Editing a nanobody against a Mesorhizobium gene transfer agent family protein

The surface covered by this nanobody was made of helices, a short stretch of strand and neighbouring loops, with charged side chains lying among nonpolar ones. It belonged to a gene transfer agent family protein from an unclassified Mesorhizobium, and the sequence used may be one domain of that protein. All structures and binding effects described here were computed, not measured.

Target sequence: MSASDKFTVAAHFGDGDKDFCLKSKTGDSLDLLRELERKFDAGIFVLFRQIYSGTYRLDVIREVIRTGLIGGGATTQEAAALIKTYFDHEPLTEHAALALEVLGAILFGKGEAVPAEFAA

Starting nanobody: DVQLVESGGGLVQAGGSLRVSCAASGRTRSTKGMGWFRQAPGKEREFVAAILRRSGTTYYADSVKGRFTISRDSAKNTVYLQMNSLKPEDTAVYYCAASRSLPILNLFEPEDYDYWGQGTQVTVSS

Modelled complex:
């Protein structure tokens, strides 16, 4: 799958380059986003702002990355194994930066400026 | 504790190409992104392009999209700006900048960057 998709972030994680996307490959393309919203009882924009402002919870970062791996082509088992094996290998702020990019890609498109109302 | 040194500026004819480079040294692992700004005489410093350290995602000002390409070496300590189809309006001092900030989505403003190079002059003649 090409990294040129504006909703997919390509980045190194654990043992190699991975694709991260919050669109579901099967069923309704919004299912992964709904799962995140349900799990944290918060809208996707709220989760984005929490990461942006540094007020995020650890589990949000971990789950965005795990869910992104699934949307990027990993099975649920593969994504869980990658997280279990490698999440502790990088500082949390590195993961926060990645999670912010993954959410930003689905909200605004990869490489697009963030509207000023989200920066406030 | 991070030093940025630009090189590669010069004089070029309109329609030509030029590549500027920025070498980072010091505690470079603390940076989350690097970018290029430019400043023409009498104008404020304006965003040109940025690249994120973790993902390599690139961002461009609208005025340079399709003409300029930001890239980096495999060690991620040197960043390049390839400038094609140059116009006299691109004449400016080009500054390299680096940010330690986690929020990378505001890397379009000079205030978002913690370290700055001395600049390299790019002059495009008509």
């Amino acid at each position: 799958m090409s990294a040129s998709d504006k909703f997919t972030v390509a980045a190194h994680f654990g043992d190699g380059d991975k694709d991260f996307c919050l669109k579901s490959k099967t069923g309704d393309s919004l299912d992964l986003l709904r799962e995140l919203e349900r799990k944290f009882d918060a809208g996707i924009f709220v989760l984005f702002r929490q990461i942006y402002s540094g007020t995020y919870r650890l589990d949000v970062i971990r789950e965005v990355i795990r869910t992104g791996l699934i949307g990027g082509g990993a099975t649920t088992q593969e994504a869980a194994a990658l997280i279990k094996t490698y999440f502790d290998h990088e500082p949390l702020t590195e993961h926060a930066a990645l999670a912010l990019e993954v959410l930003g890609a689905i909200l605004f498109g990869k490489g697009e400026a963030v509207p000023a109302e989200f920066a406030a | 504790d991070v030093q940025l040194v630009e090189s590669g500026g010069g004089l070029v004819q309109a329609g030509g190409s030029l590549r500027v480079s920025c070498a980072a040294s010091g505690r470079t692992r603390s940076t989350k992104g690097m970018g290029w700004f430019r400043q023409a005489p009498g104008k404020e410093r304006e965003f040109v392009a940025a690249i994120l350290r973790r993902s390599g995602t690139t961002y461009y000002a609208d005025s340079v999209k399709g003409r300029f390409t930001i890239s980096r070496d495999s060690a991620k300590n040197t960043v390049y700006l390839q400038m094609n189809s140059l116009k006299p309006e691109d004449t400016a001092v080009y500054y390299c900048a680096a940010s330690r900030s986690l929020p990378i989505l505001n890397l379009f403003e000079p205030e978002d960057y913690d370290y700055w190079g001395q600049g390299t002059q790019v002059t495009v003649s008509s």

Residues are numbered sequentially along each chain, not by an antibody scheme. Each edit was made in the nanobody and judged against the parent sequence, meaning the best design up to that point.

Trial 1 made I104->P in CDR3, where isoleucine had rested against target E101. The change increased predicted affinity and entered the parent sequence. Proline only grazed target L100, so the contacts did not explain the gain.

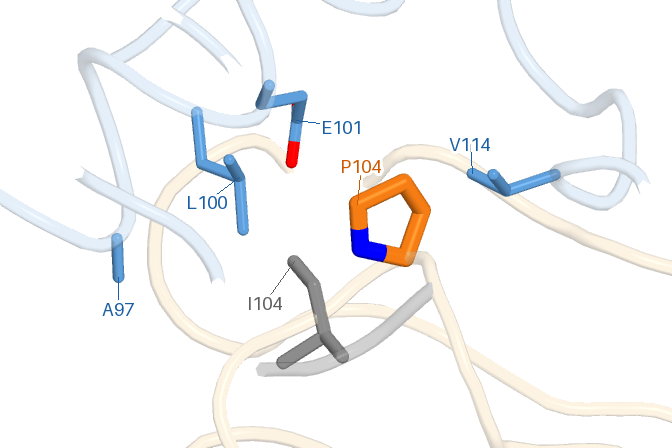
I104->P, with the old side chain gray, the new one orange, and target A97, L100, E101 and V114 blue. Here and below, any dashes link polar atoms that lie close in one sampled model; only those that persist from model to model count as bonds in the text.

Trial 2 made R54->Y in CDR2. The arginine had hydrogen-bonded to the backbone of target H12 and E94 and lain against target L98. Swapped into the parent sequence, tyrosine impaired predicted binding. The variant could not be placed reliably on the target, but a rigid ring may have fitted poorly where a flexible chain had been.

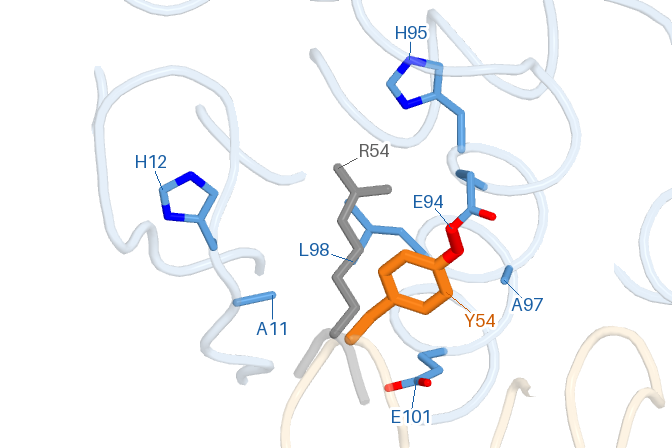
R54->Y beside target H12, E94 and L98.

Trial 3, L52->G, removed a CDR2 side chain that had leaned on target E101. Computationally, this variant bound less favorably than the parent sequence. Its position on the target was uncertain. Glycine offers no side chain for packing and loosens the backbone, and either could have mattered.

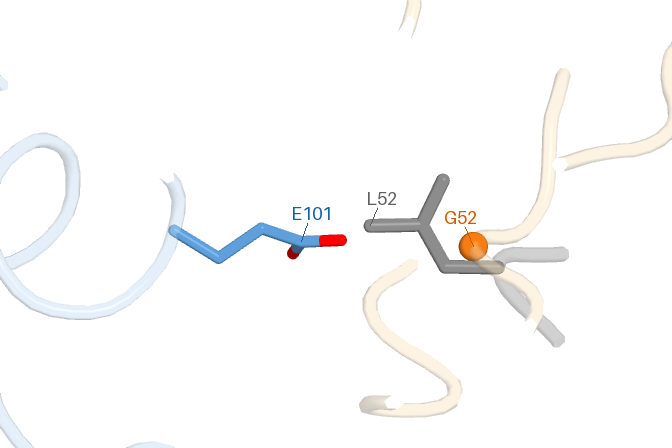
L52->G beside target E101.

Trial 4 made L102->M in CDR3, where leucine had touched target A97. The edit was classed as neutral for predicted affinity and was not kept. Methionine met the same alanine, suggesting that either nonpolar chain could cover its small methyl group.

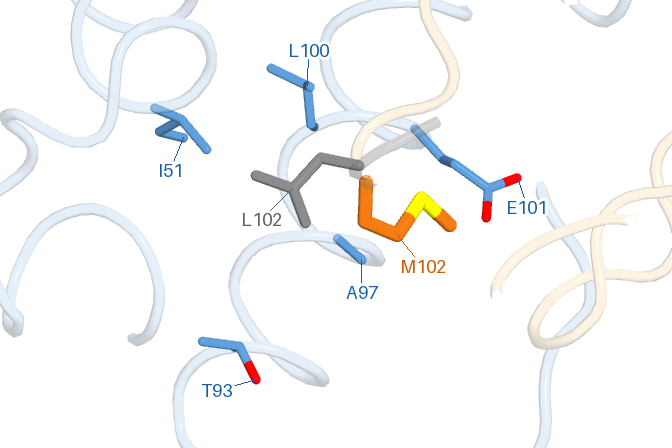
L102->M with target T93, A97 and L100.

Trial 5 made T57->F in CDR2. The threonine had hydrogen-bonded to target E101 and contacted target K110. Predicted binding was severely impaired. No dependable arrangement of the complex emerged, though a phenyl ring was plausibly too bulky here and could not have supplied the hydroxyl's bond.

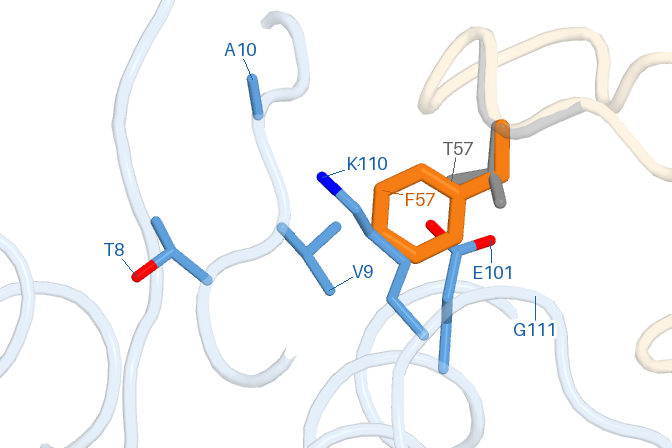
T57->F laid onto the earlier design's pose, near target E101, K110 and G111.

Trial 6, S55->F, replaced another CDR2 residue that had hydrogen-bonded to target E101. The change greatly decreased predicted affinity, and the new contacts could not be assigned. Serine can donate a bond to a carboxylate while taking little room, whereas phenylalanine probably crowded that charge without satisfying it.

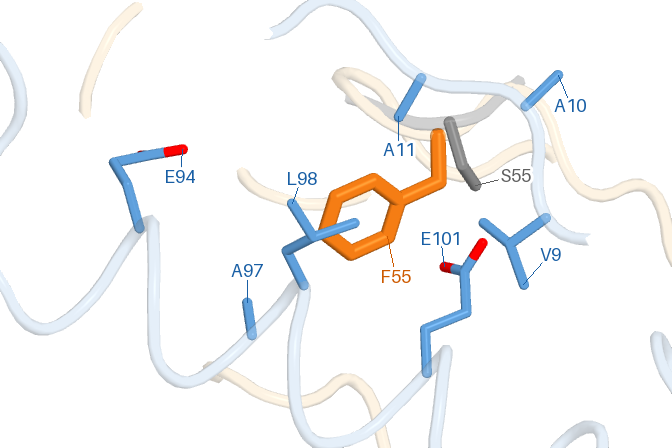
S55->F laid onto the earlier design's pose, near target V9, A10, L98 and E101.

Trial 7 made F108->V in CDR3, where the ring had lain on target A113. The swap left predicted binding about the same, and the parent sequence kept phenylalanine. Valine scarcely reached that alanine, and binder R54 lost its bond to the backbone of target E94. Neither contact seemed to contribute much.

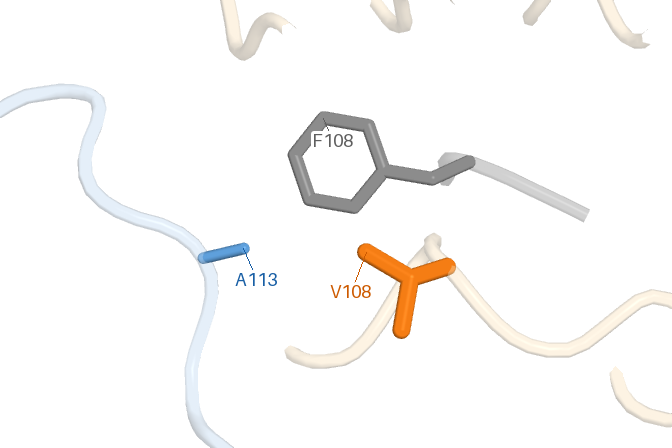
F108->V beside target A113.

Trial 8 made R54->I, replacing the arginine that touched target L98 and bonded to the backbone of target H12 and E94. The variant was computed to bind more favorably and became the parent sequence. Isoleucine packed against target A97 and L98, while binder T57 lost its hydrogen bond to target E101. A compact aliphatic group apparently suited this nonpolar patch well enough to outweigh the lost bonds, which tyrosine had not managed.

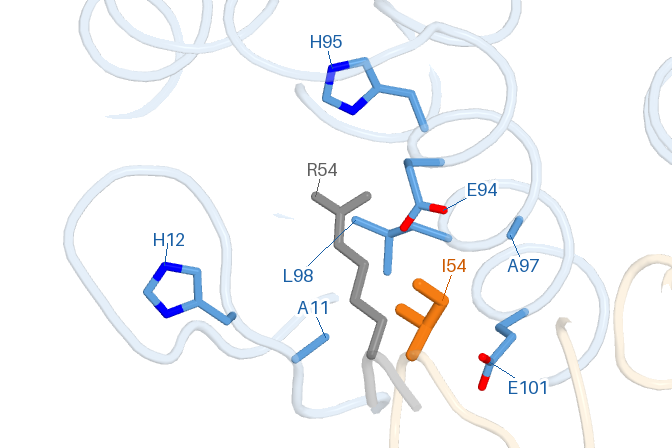
R54->I with target H12, E94, A97 and L98.

Trial 9 made S55->Q at the serine bonded to target E101. The prediction classed it as strongly affinity-reducing, and gave no trustworthy placement. Glutamine can also donate hydrogen bonds, so polarity alone seemed insufficient, and its extra length was a likely obstacle.

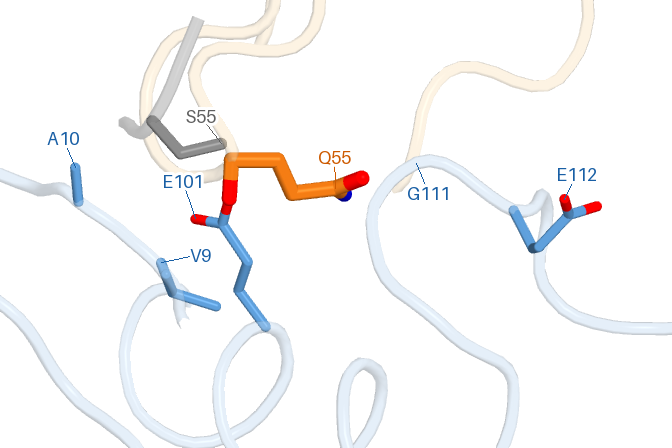
S55->Q with target V9, A10 and E101.

Trial 10 made L105->T in CDR3, where leucine had nestled among target F48, Y52, V114 and A119. Modelled binding was impaired. Threonine touched target Y52 and hydrogen-bonded to it, but lost the other partners. The new bond probably could not repay the loss of hydrophobic packing.

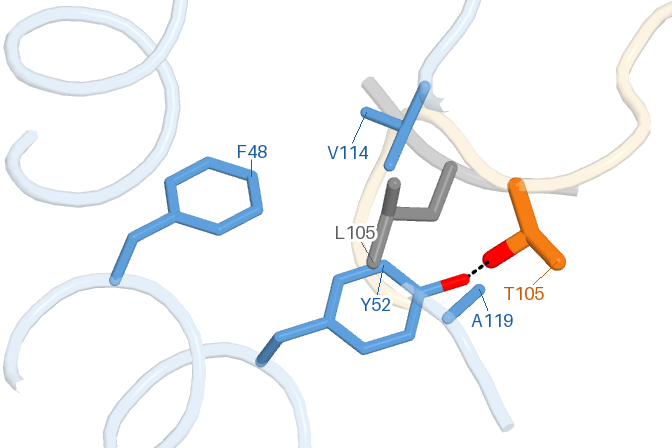
L105->T among target F48, Y52, V114 and A119.

Trial 11, L52->I, exchanged the leucine lying against target E101 for its isomer. Predicted affinity fell sharply, with no reliable picture of the contacts. Isoleucine branches closer to the backbone, so this result and the glycine one suggested that the site depended on leucine's particular shape.

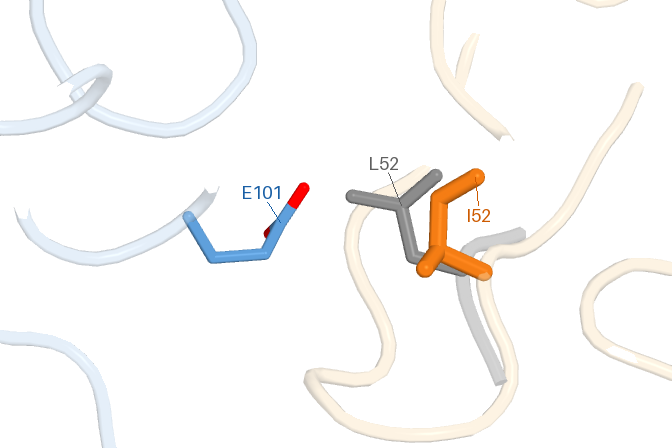
L52->I beside target E101.

Trial 12 made P104->L, at a proline that by then rested against target F48 and L100. The substitution did not appreciably alter predicted binding, and proline stayed. Leucine contacted target L100 and E101. Since it matched proline, ring rigidity was unlikely to be the whole reason for the earlier gain; removing isoleucine's branch near the backbone may have helped.

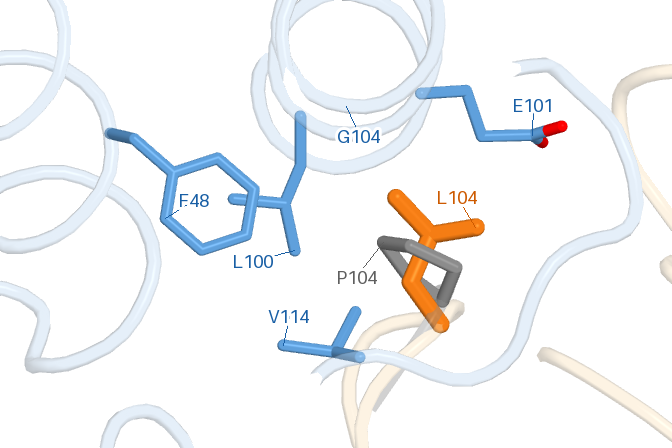
P104->L with target F48, L100 and E101.

Trial 13 made K32->Y in CDR1. The lysine had formed a salt bridge with target E94 and touched target A97. Computationally, the variant bound far more favorably, and it became the parent sequence. Tyrosine kept the alanine contact without the bridge, which did not by itself explain so large a gain. Perhaps the ring covered the helix better, while the charge was dispensable because binder R53 also paired with that glutamate.

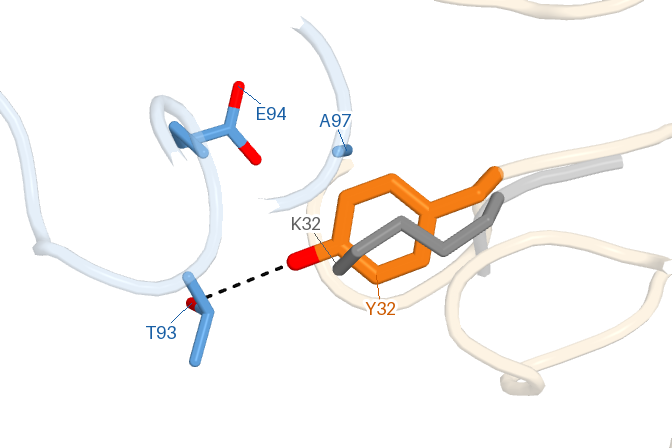
K32->Y with target T93, E94 and A97.

Trial 14 made I54->F, where isoleucine sat against target L98. The edit was predicted to be strongly affinity-reducing, and the bound geometry was unresolved. Together with the tyrosine result at this position, it suggested that the patch had room for an aliphatic chain but not an aromatic ring.

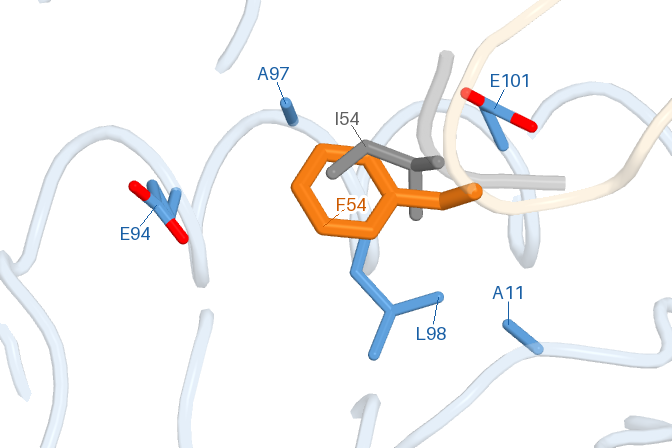
I54->F with target A11, A97 and L98.

Trial 15, R53->F, replaced the CDR2 arginine that formed a salt bridge with target E94. Predicted binding was greatly impaired. Phenylalanine found no lasting contact, and binder R29 lost its own bridge to the same glutamate. Binder I54 gained contact with target A97, and binder L105 with target L100, but that packing apparently could not replace the charge pairing.

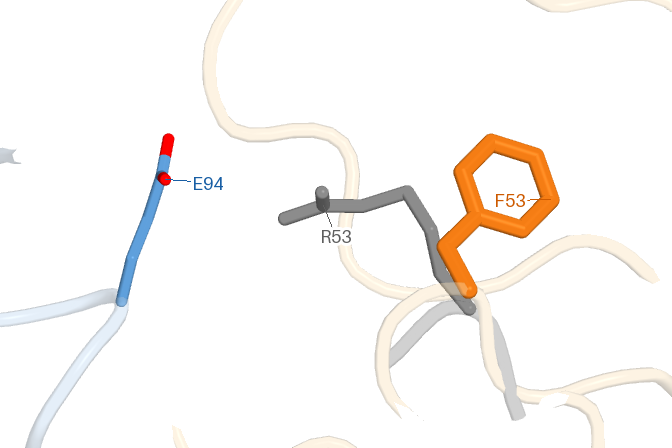
R53->F beside target E94.

Trial 16 made S55->K, exchanging the hydroxyl bonded to target E101 for a positive charge. The change greatly decreased predicted affinity, and no convincing complex was obtained. Lysine could in principle pair with glutamate, but like phenylalanine and glutamine it was probably too large for this position.

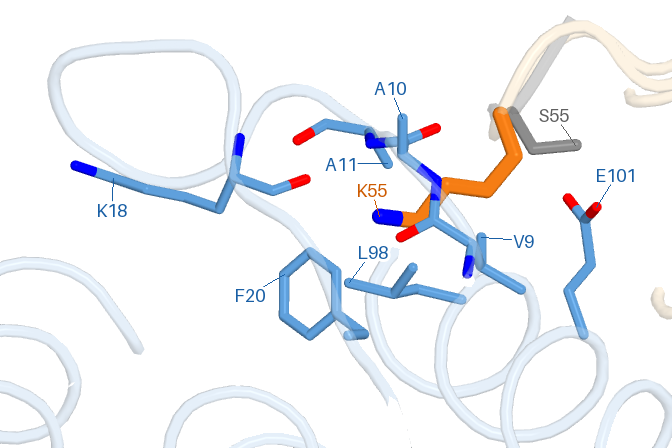
S55->K laid onto the earlier design's pose, near target V9, A11, L98 and E101.

Trial 17 made T57->I, at a threonine that now touched only target K110. Placed in the parent sequence, isoleucine impaired predicted binding. It met the same lysine, so the contacts left the loss unexplained. With phenylalanine also disfavored, a small polar group may have suited these charged surroundings better.

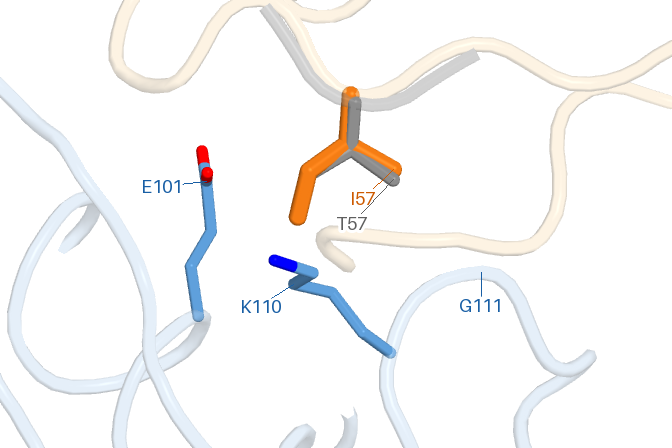
T57->I with target E101, K110 and G111.

Trial 18 made L102->Q at the leucine covering target A97. The variant was computed to bind far less favorably than the parent sequence. Glutamine merely brushed target T93, and binder R29 lost its bridge to target E94, although binder Y59 gained contact with target E112. Because methionine had been tolerated, the polar amide was a likelier cause than chain length.

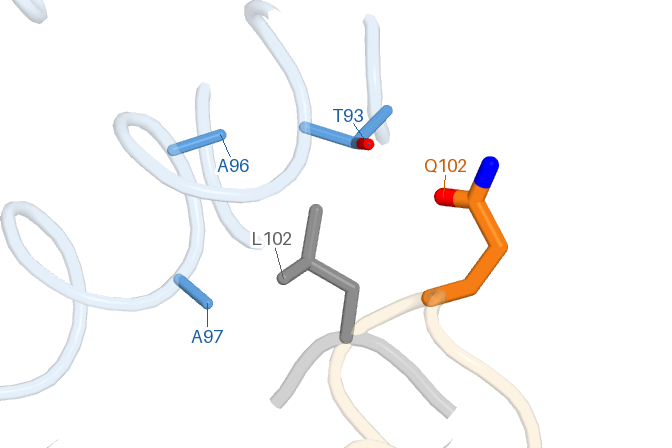
L102->Q with target T93, A96 and A97.

The best design was the one from trial 13, carrying I104->P, R54->I and K32->Y. Its predicted binding was far better than that of the starting nanobody, and its interface was modelled with moderate confidence.

Final nanobody: DVQLVESGGGLVQAGGSLRVSCAASGRTRSTYGMGWFRQAPGKEREFVAAILRISGTTYYADSVKGRFTISRDSAKNTVYLQMNSLKPEDTAVYYCAASRSLPPLNLFEPEDYDYWGQGTQVTVSS

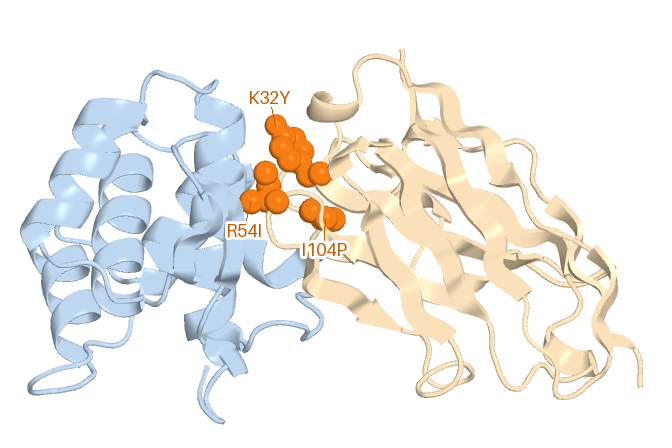
The final complex, with the target pale blue, the binder pale orange and the side chains that differ from the start as orange spheres.

Overall, the predictions favored a binder that covered the target's nonpolar patches while keeping partners for its glutamates. Around target A97 and L98, they favored tyrosine at binder position 32, isoleucine at 54, and leucine or methionine at 102, with binder L105 reaching target F48, Y52 and V114. They favored keeping binder R53 paired with target E94, which was also bridged by the unedited binder R29. At target E101 they preferred binder L52 for packing and the small S55 for hydrogen bonding, with binder T57 nearby against target K110. Binder position 104 accepted proline or leucine, and 108 phenylalanine or valine. The changes predicted to be worth avoiding were aromatic rings at 53 or 54, larger side chains at 55, glycine or isoleucine at 52, nonpolar replacements at 57, and polar ones at 102 or 105.